# Recognition of a DUF3006 protein by a helical minibinder

The target is a DUF3006 domain-containing protein from Proteocatella. Its binding site combines a C-terminal helix and tail with a patch of strands and loops.

Target sequence: MIKAVIDRFEGEYAVAEISCSEEIFFIDILNENFESLPCEGDVIAIESVNGALLSCKDGYLTDSAHELLGLLCRPVICVIQLCPEETGKRKERIDALASELFED

Starting binder, 89 residues: QSRLERRSHIQLIMIFIELVAYYRQQSKDPRVRAVLLRAKRRAIRLSARYRHGSPEERRVVREQMKGVMEYVLADVFPGRSDRLLDLLN

Backbone model:
Amino acid sequence: MIKAVIDRFEGEYAVAEISCSEEIFFIDILNENFESLPCEGDVIAIESVNGALLSCKDGYLTDSAHELLGLLCRPVICVIQLCPEETGKRKERIDALASELFED
Amino acid sequence: QSRLERRSHIQLIMIFIELVAYYRQQSKDPRVRAVLLRAKRRAIRLSARYRHGSPEERRVVREQMKGVMEYVLADVFPGRSDRLLDLLN
Repeated sequence: MIKAVIDRFEGEYAVAEISCSEEIFFIDILNENFESLPCEGDVIAIESVNGALLSCKDGYLTDSAHELLGLLCRPVICVIQLCPEETGKRKERIDALASELFED
Repeated sequence: QSRLERRSHIQLIMIFIELVAYYRQQSKDPRVRAVLLRAKRRAIRLSARYRHGSPEERRVVREQMKGVMEYVLADVFPGRSDRLLDLLN
């Protein structure tokens, strides 16, 4: 699976930031591809697209993974899970970093 | 030493990107949201240049990154920027 964070919504699309790569990039996910629409800041797990399982290895996506992720802007058969525990962990990590940065 | 002082410069840039994204998600003010989105996009481009740059380009990126942080902090978080800027030296 490949984890992403929902950055924002633009029209019929959720703009998701891929978190498994050492570089930041974004994909557009058609809103109708979600069983339950996420909120900004939610962590999602993209498990499969058109029956093909997605994975990344040590911060790298294969060419096939990039191609499959590129299909998500259209109606496709996919499995995307909301990750509420990971969403909560992200908030706690950011709150701790912000507290350390802005303490005065 | 704090956890932030143990971070590399690229890690600090990525932390700033996460902070900006998080605060944008919490804000309901369209002007603040637009400023933070623009800053996030700029910081992401700078992070890519940092990862792939020579030592000289990395120094240039750090100075440009400080400019982004100053702009955001002046408009959104006045008086709260000095620690992050110092850590990028």

The target's helix presents nonpolar I94, L97, A98 and L101 among charged neighbours, then ends in a tail of F102, E103 and D104. Its strands and loops supply nonpolar I24 and F26, basic R8, and acids including D7 and E40. The binder's helix 1 spans both regions, helix 2 faces the strands and loops, and its C-terminal portion meets target L101 and F102.

Each step edits the running best binder, initially the starting design. All structures and changes in binding are predictions, not measurements.

## The target's helix and tail

Step 1 is E18V, in helix 1. As a result, predicted affinity is neither appreciably gained nor lost. Binder E18 forms a salt bridge with target R93 and rests against I94, whereas valine keeps only the I94 contact. Elsewhere, binder Y22 gains a hydrogen bond to target D95, while binder Q25 and K40 lose their links to target R90 and E17, respectively. The R93 bridge appears dispensable, and the starting design stays.

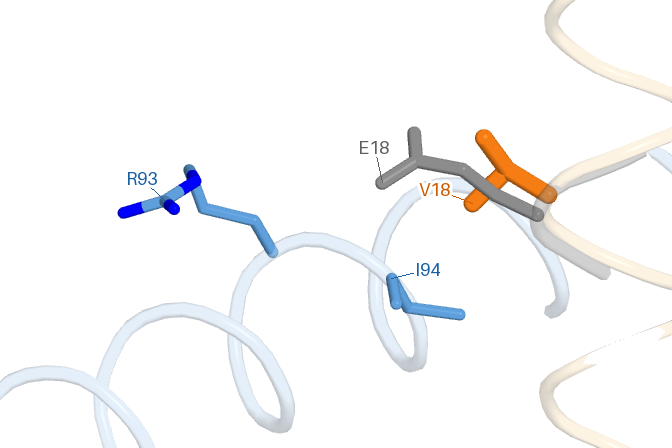
E18V beside target R93 and I94, with the old side chain gray, the new one orange and the target's residues blue. Only one of the repeated predictions is pictured each time, with dashes for its possible hydrogen bonds; a bond that most other predictions lack is treated as absent in the text.

Step 2 makes R83F in helix 4. The variant is predicted to perform far worse than the running best. Binder R83 lies against target L101, but with phenylalanine the complex cannot be modelled reliably. Although a ring might seem a natural partner for leucine, arginine offers both a flexible aliphatic stem and a positive tip, which may suit this acidic end of the target.

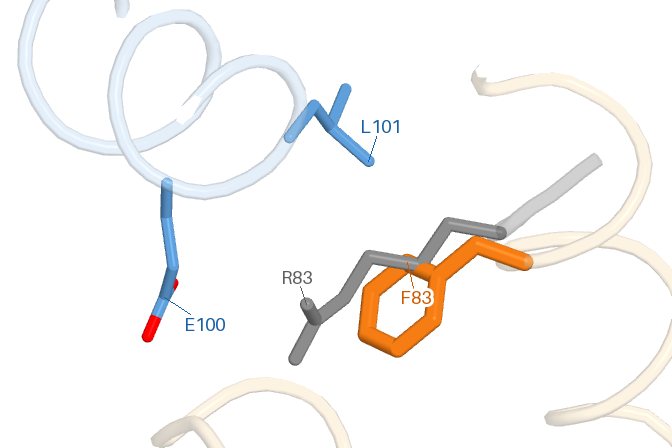
R83F with target E100 and L101.

Step 3 combines S2A, in the N-terminal loop, with L84T, in helix 4. The computed outcome for engagement of the target is essentially no change. Binder S2 only grazes target E100, and alanine has no persistent partner. Threonine at 84 still meets target L101, suggesting that a smaller, more polar residue can serve there. Neither edit is kept.

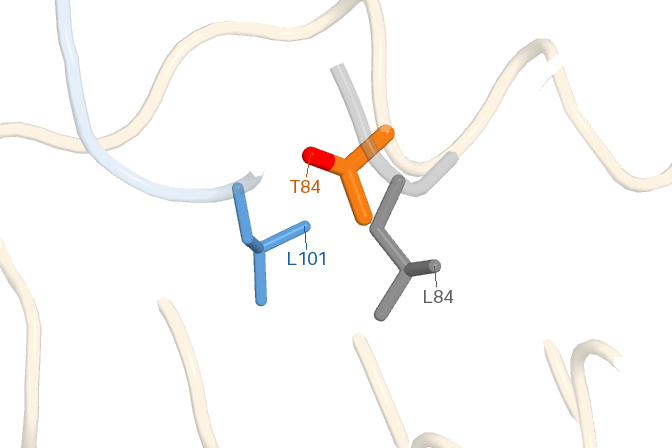
L84T with target L101.

Step 4 returns to helix 1 with E18D. For predicted binding, the edit is about neutral. Aspartate is one methylene shorter than glutamate, yet retains both the salt bridge to target R93 and the contact with I94. The position seems to tolerate a shorter reach without profiting from it, so E18 remains.

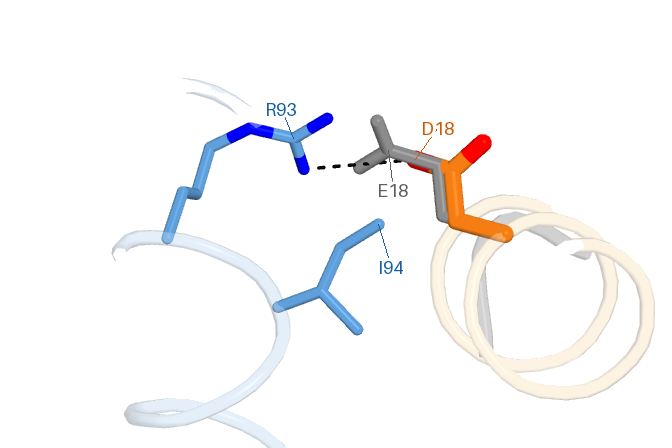
E18D with target R93 and I94.

Step 5 pairs E18D with R83I. Introducing them is expected to lower binding sharply. No dependable model shows what becomes of the original contacts with target R93, I94 and L101. Because E18D alone is neutral, R83I is the likely cause, implying that an aliphatic side chain replaces this arginine no more successfully than an aromatic one.

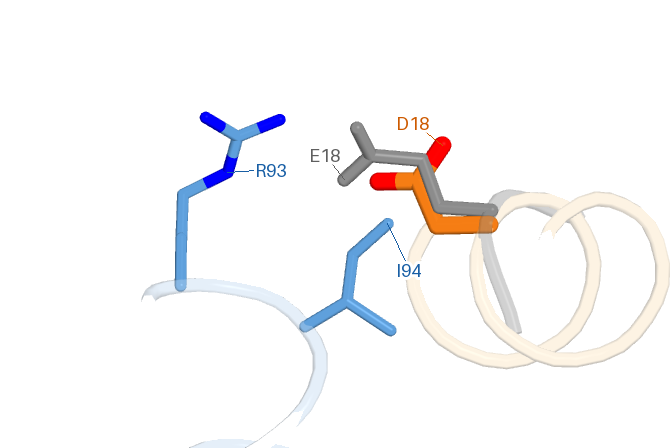
E18D, one edit of the pair, with target R93 and I94.

Step 6 is Y22E, further along helix 1. For this edit, predicted binding is lower. Binder Y22 lies across target K91 and I94, while the glutamate variant has no well-defined placement. An acid could in principle pair with the lysine, but the broad surface of a ring appears more useful against the lysine's stem and the isoleucine.

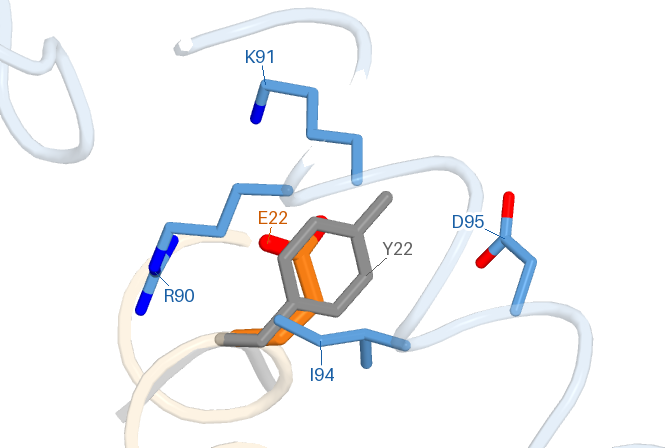
Y22E with target R90, K91, I94 and D95.

Step 7 makes R83W in helix 4. As a result, much predicted affinity is lost. Where arginine meets target L101, tryptophan yields no trustworthy arrangement of the two chains. The larger ring fares as phenylalanine does, supporting the inference that nonpolar surface cannot make up for arginine's charge or flexibility.

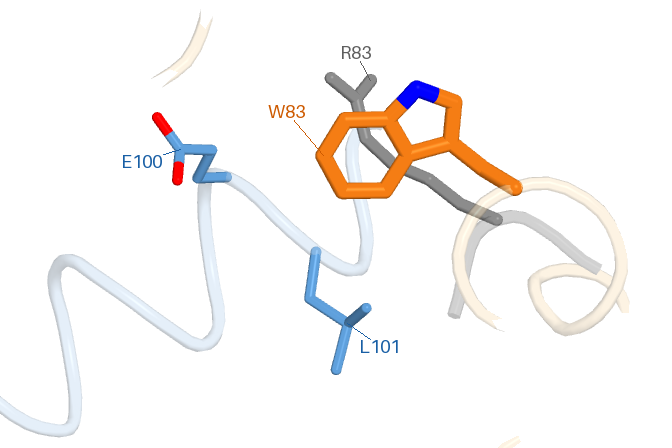
R83W with target E100 and L101.

## Nonpolar contacts along the binder's first helix

Step 8 is M14H. Against the target, this variant is predicted to perform about on par with the running best. Methionine and histidine both rest on target I24, so the contact apparently accepts a small polar ring as well as a flexible nonpolar chain. The edit is not carried forward.

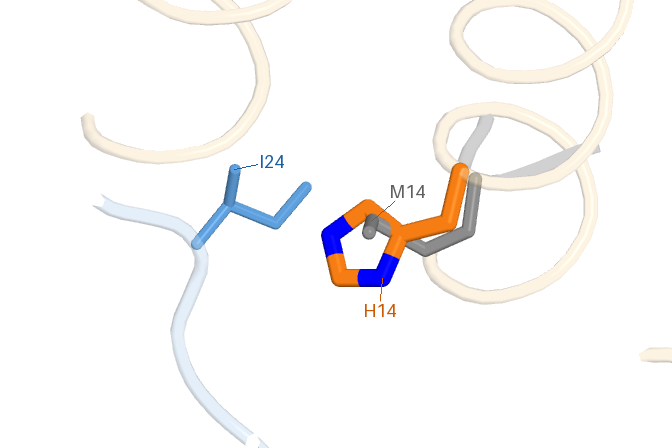
M14H with target I24.

Step 9 joins L19W, in helix 1, to R80N, in the loop before helix 4. The predicted outcome is a large loss of engagement. Binder L19 normally fits against target A98 and L101, and binder R80 against F102, but the variant cannot be placed with confidence. Tryptophan may crowd the target's helix, or asparagine may be too short to cover the phenylalanine. This step cannot separate the two effects.

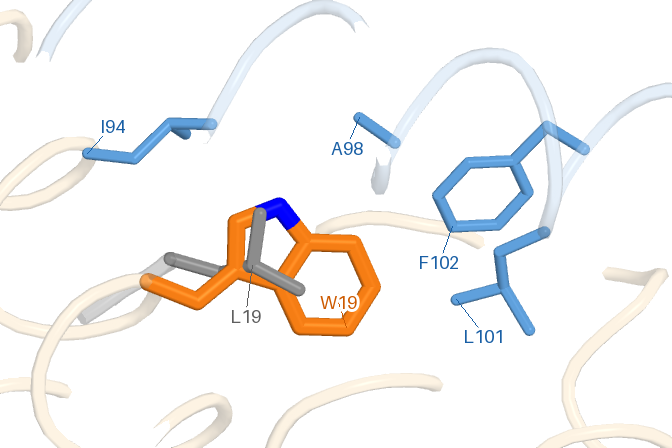
L19W with target I94, A98, L101 and F102.

## The two flanks: strands and tail

Step 10 makes L37F and R41E in helix 2. For predicted binding, the pair is beneficial, and it becomes the running best. Binder L37 scarcely reaches target R8, whereas phenylalanine lies against it. Binder R41 holds a positive charge near that same arginine, and glutamate removes it without making a lasting contact of its own.

An aromatic face can suit arginine, and relieving repulsion should also help, but neither edit can be credited alone. The gain comes even though binder L4 loses a backbone hydrogen bond to target E100, and binder K40 loses its bridge to target E17 and now lies near R8.

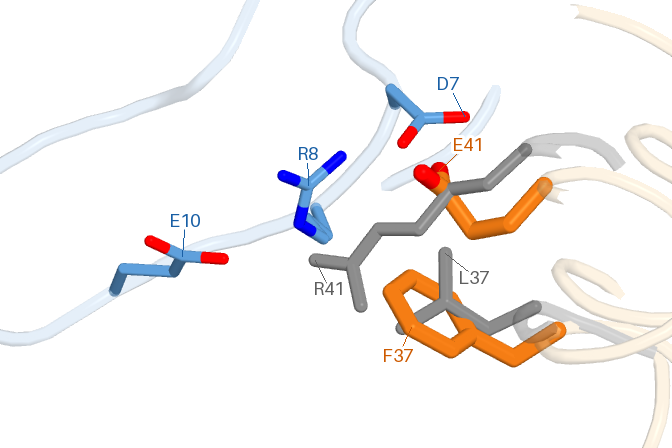
R41E and L37F with target D7, R8 and E10.

Step 11 makes F77I and S81T in the loop before helix 4. Introducing them is predicted to lower binding. Isoleucine at 77 meets target F102 more fully than phenylalanine does. However, binder S81 rests on target E103 and shares a backbone-to-backbone hydrogen bond with it, and threonine keeps neither interaction. Binder R80 also leaves target F102.

Binder L4 and K40 regain their earlier bonds, K40 no longer sits by target R8, and binder M14 reaches target E22, yet these changes do not compensate. The β-branched replacements may disturb the loop shape that fits the tail.

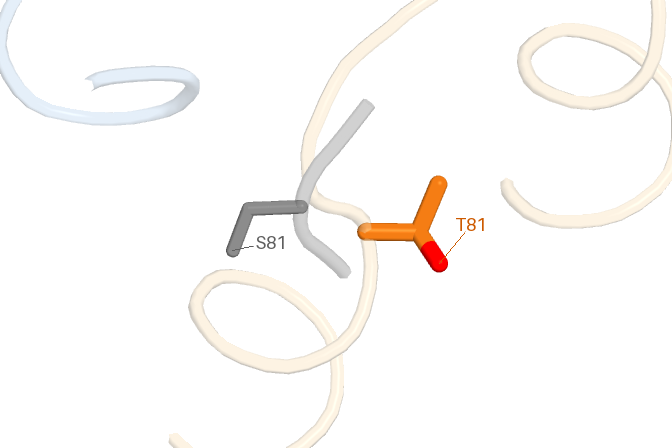
S81T, with the old binder laid onto the new pose and no target residue close enough to draw.

Step 12 combines R33Y, in helix 2, with R83E, in helix 4. For this pair, computed binding is much lower. In the running best, binder R33 forms a salt bridge with target E40, while binder R83 bridges to target E103 and hydrogen-bonds to the backbone of E100. The variant gives no reliable complex. Both edits remove a positive partner for an acid, and R83E may add repulsion. The earlier results cast suspicion on position 83, but the share of R33Y is unknown.

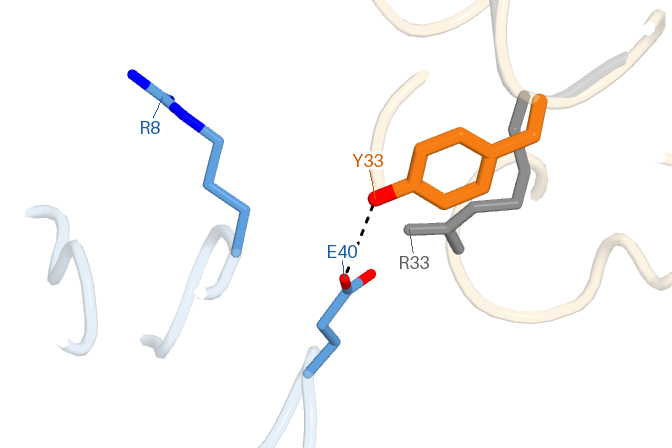
R33Y with target R8 and E40.

Step 13 makes K40H and I44R in helix 2. As a result, predicted affinity is roughly unchanged, and the pair is not kept. Binder K40 forms a salt bridge with target D7 but sits near the like charge of R8. Histidine gives up both and touches target F26. Arginine at 44 preserves isoleucine's contacts with target I24 and F26, presumably through its aliphatic stem. The edits may each be neutral, or they may offset one another.

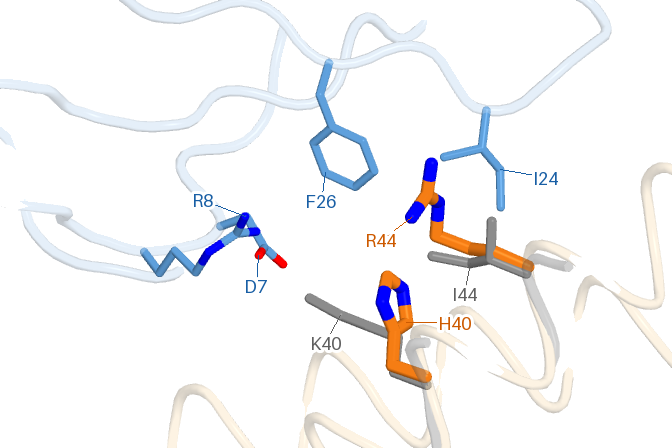
I44R and K40H with target D7, R8, I24 and F26.

Step 14 pairs R3E, in the N-terminal loop, with D82L, just before helix 4. The variant is predicted to perform better than the running best and takes its place. Binder R3 forms a salt bridge with target E100, which glutamate merely brushes. Binder D82 has no regular partner, whereas leucine settles against target L101 and F102.

Nearby, binder R80 gains a salt bridge to target D104, and binder R83 a backbone-to-backbone hydrogen bond with L101, although binder L73 leaves F102. Binder K40 again pairs with target E17 and is clear of R8. Replacing an acid near the acidic tail with a leucine that covers nonpolar surface plausibly explains the gain, though D82L is not tested alone.

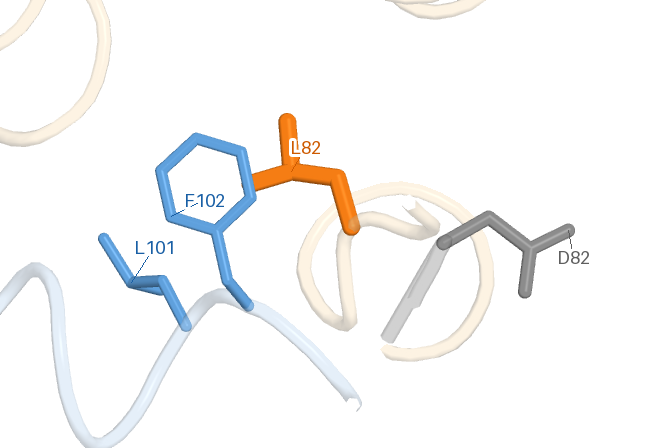
D82L with target L101 and F102.

## Where the binder's first two helices meet the strands and loops

Step 15 makes M14F and I15V in helix 1. The computed outcome for engagement is a loss. Phenylalanine at 14 keeps methionine's contact with target I24 and adds E22. Binder I15 sits firmly on target L97, while the shorter valine only skims L97 and L101. At target E23, a salt bridge from binder R51 replaces a hydrogen bond from binder H52, and binder R24 gains a hydrogen bond to the backbone of target D7. Looser packing at 15 may outweigh the additions, although the ring at 14 could also carry a cost.

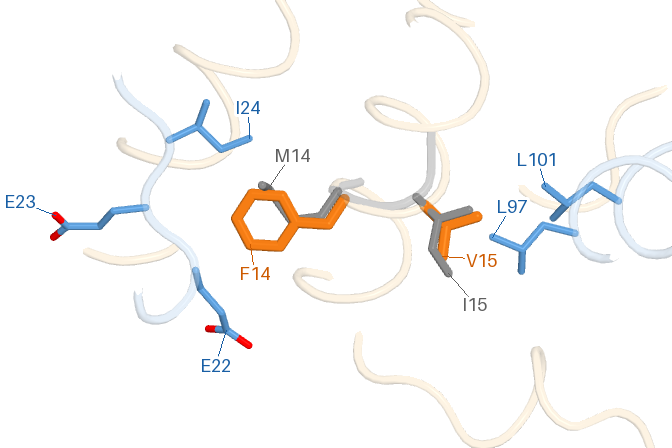
M14F and I15V with target E22, E23, I24, L97 and L101.

Step 16 is K40H alone, in helix 2. For predicted binding, the edit is beneficial, and it joins the running best. Lysine forms salt bridges with target D7 and E17, whereas histidine makes only glancing contact with D7 and F26. Binder R24, on helix 1, now engages target D7 through a salt bridge, packing and a hydrogen bond to its backbone.

Removing the lysine may therefore free that acid for a better-placed partner. The contrast with step 13 could reflect either the absence of I44R or the edits adopted since.

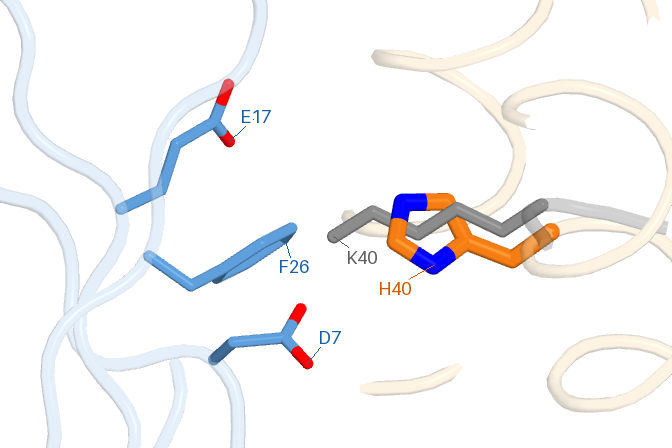
K40H with target D7, E17 and F26.

Step 17 is A21Y, in helix 1. Introducing it is expected to lower binding greatly. Binder A21 makes only slight contact with target D7, and the tyrosine variant has no convincing bound arrangement. Light contact need not mean spare room: alanine probably allows a close approach that a large ring obstructs. The edit is discarded.

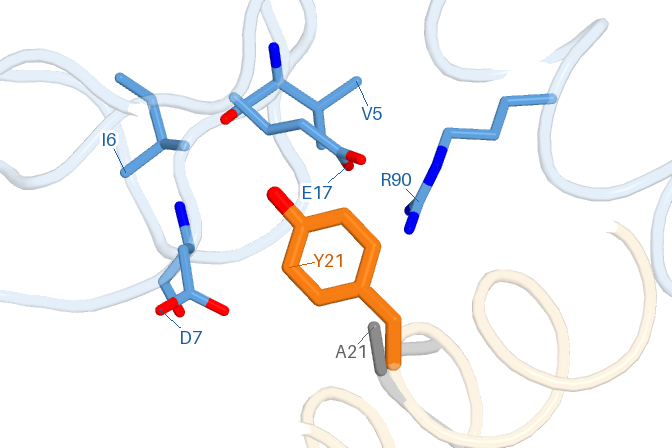
A21Y with target V5, I6, D7, E17 and R90.

## The interface as a whole

The best design overall comes from step 16 and carries R3E, L37F, K40H, R41E and D82L. Its predicted binding is far better than that of the starting design, and its interface is modelled with confidence.

Final binder sequence: QSELERRSHIQLIMIFIELVAYYRQQSKDPRVRAVLFRAHERAIRLSARYRHGSPEERRVVREQMKGVMEYVLADVFPGRSLRLLDLLN

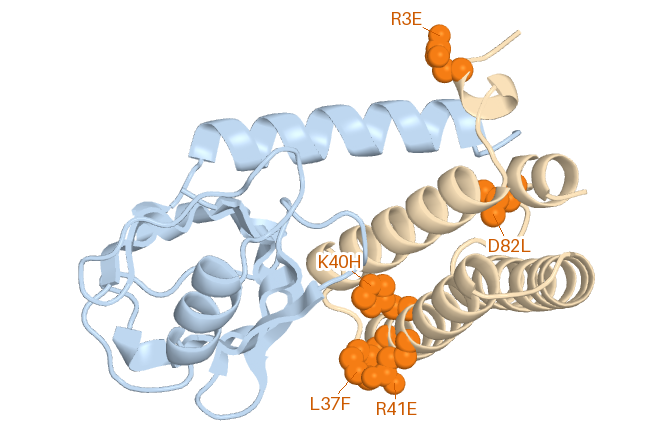
The whole final complex, with the target pale blue, the binder pale orange and the side chains that differ from the start as orange spheres.

Along the target's helix, the predictions favor closely fitted nonpolar side chains: binder I15 on target L97, binder L19 on A98 and L101, and the ring of binder Y22 on K91 and I94. Binder position 21 is best kept small. Positions 14, 18 and 84 tolerate some substitution, and the salt bridge to target R93 appears optional.

At the tail, they favor a binder loop that covers target L101 and F102 while making backbone hydrogen bonds. Binder L82 supplies nonpolar surface, S81 pairs with the backbone of target E103, and R80 reaches target D104. Arginine is strongly preferred at binder position 83, since every variant replacing it has much poorer predicted binding.

Over the strands and loops, the favored design places binder F37 against target R8, with no positive charge at binder 41 and histidine in place of lysine at 40. Binder arginines R24 and R33 serve target D7 and E40, while binder M14, I17 and I44 cover target I24.

The predictions argue against bulk at binder 21, an acid at 22, and nonpolar or acidic replacements at 83. Less directly, because these edits come in pairs, they also caution against shortening 15, enlarging 19, or introducing β-branched residues at 77 and 81.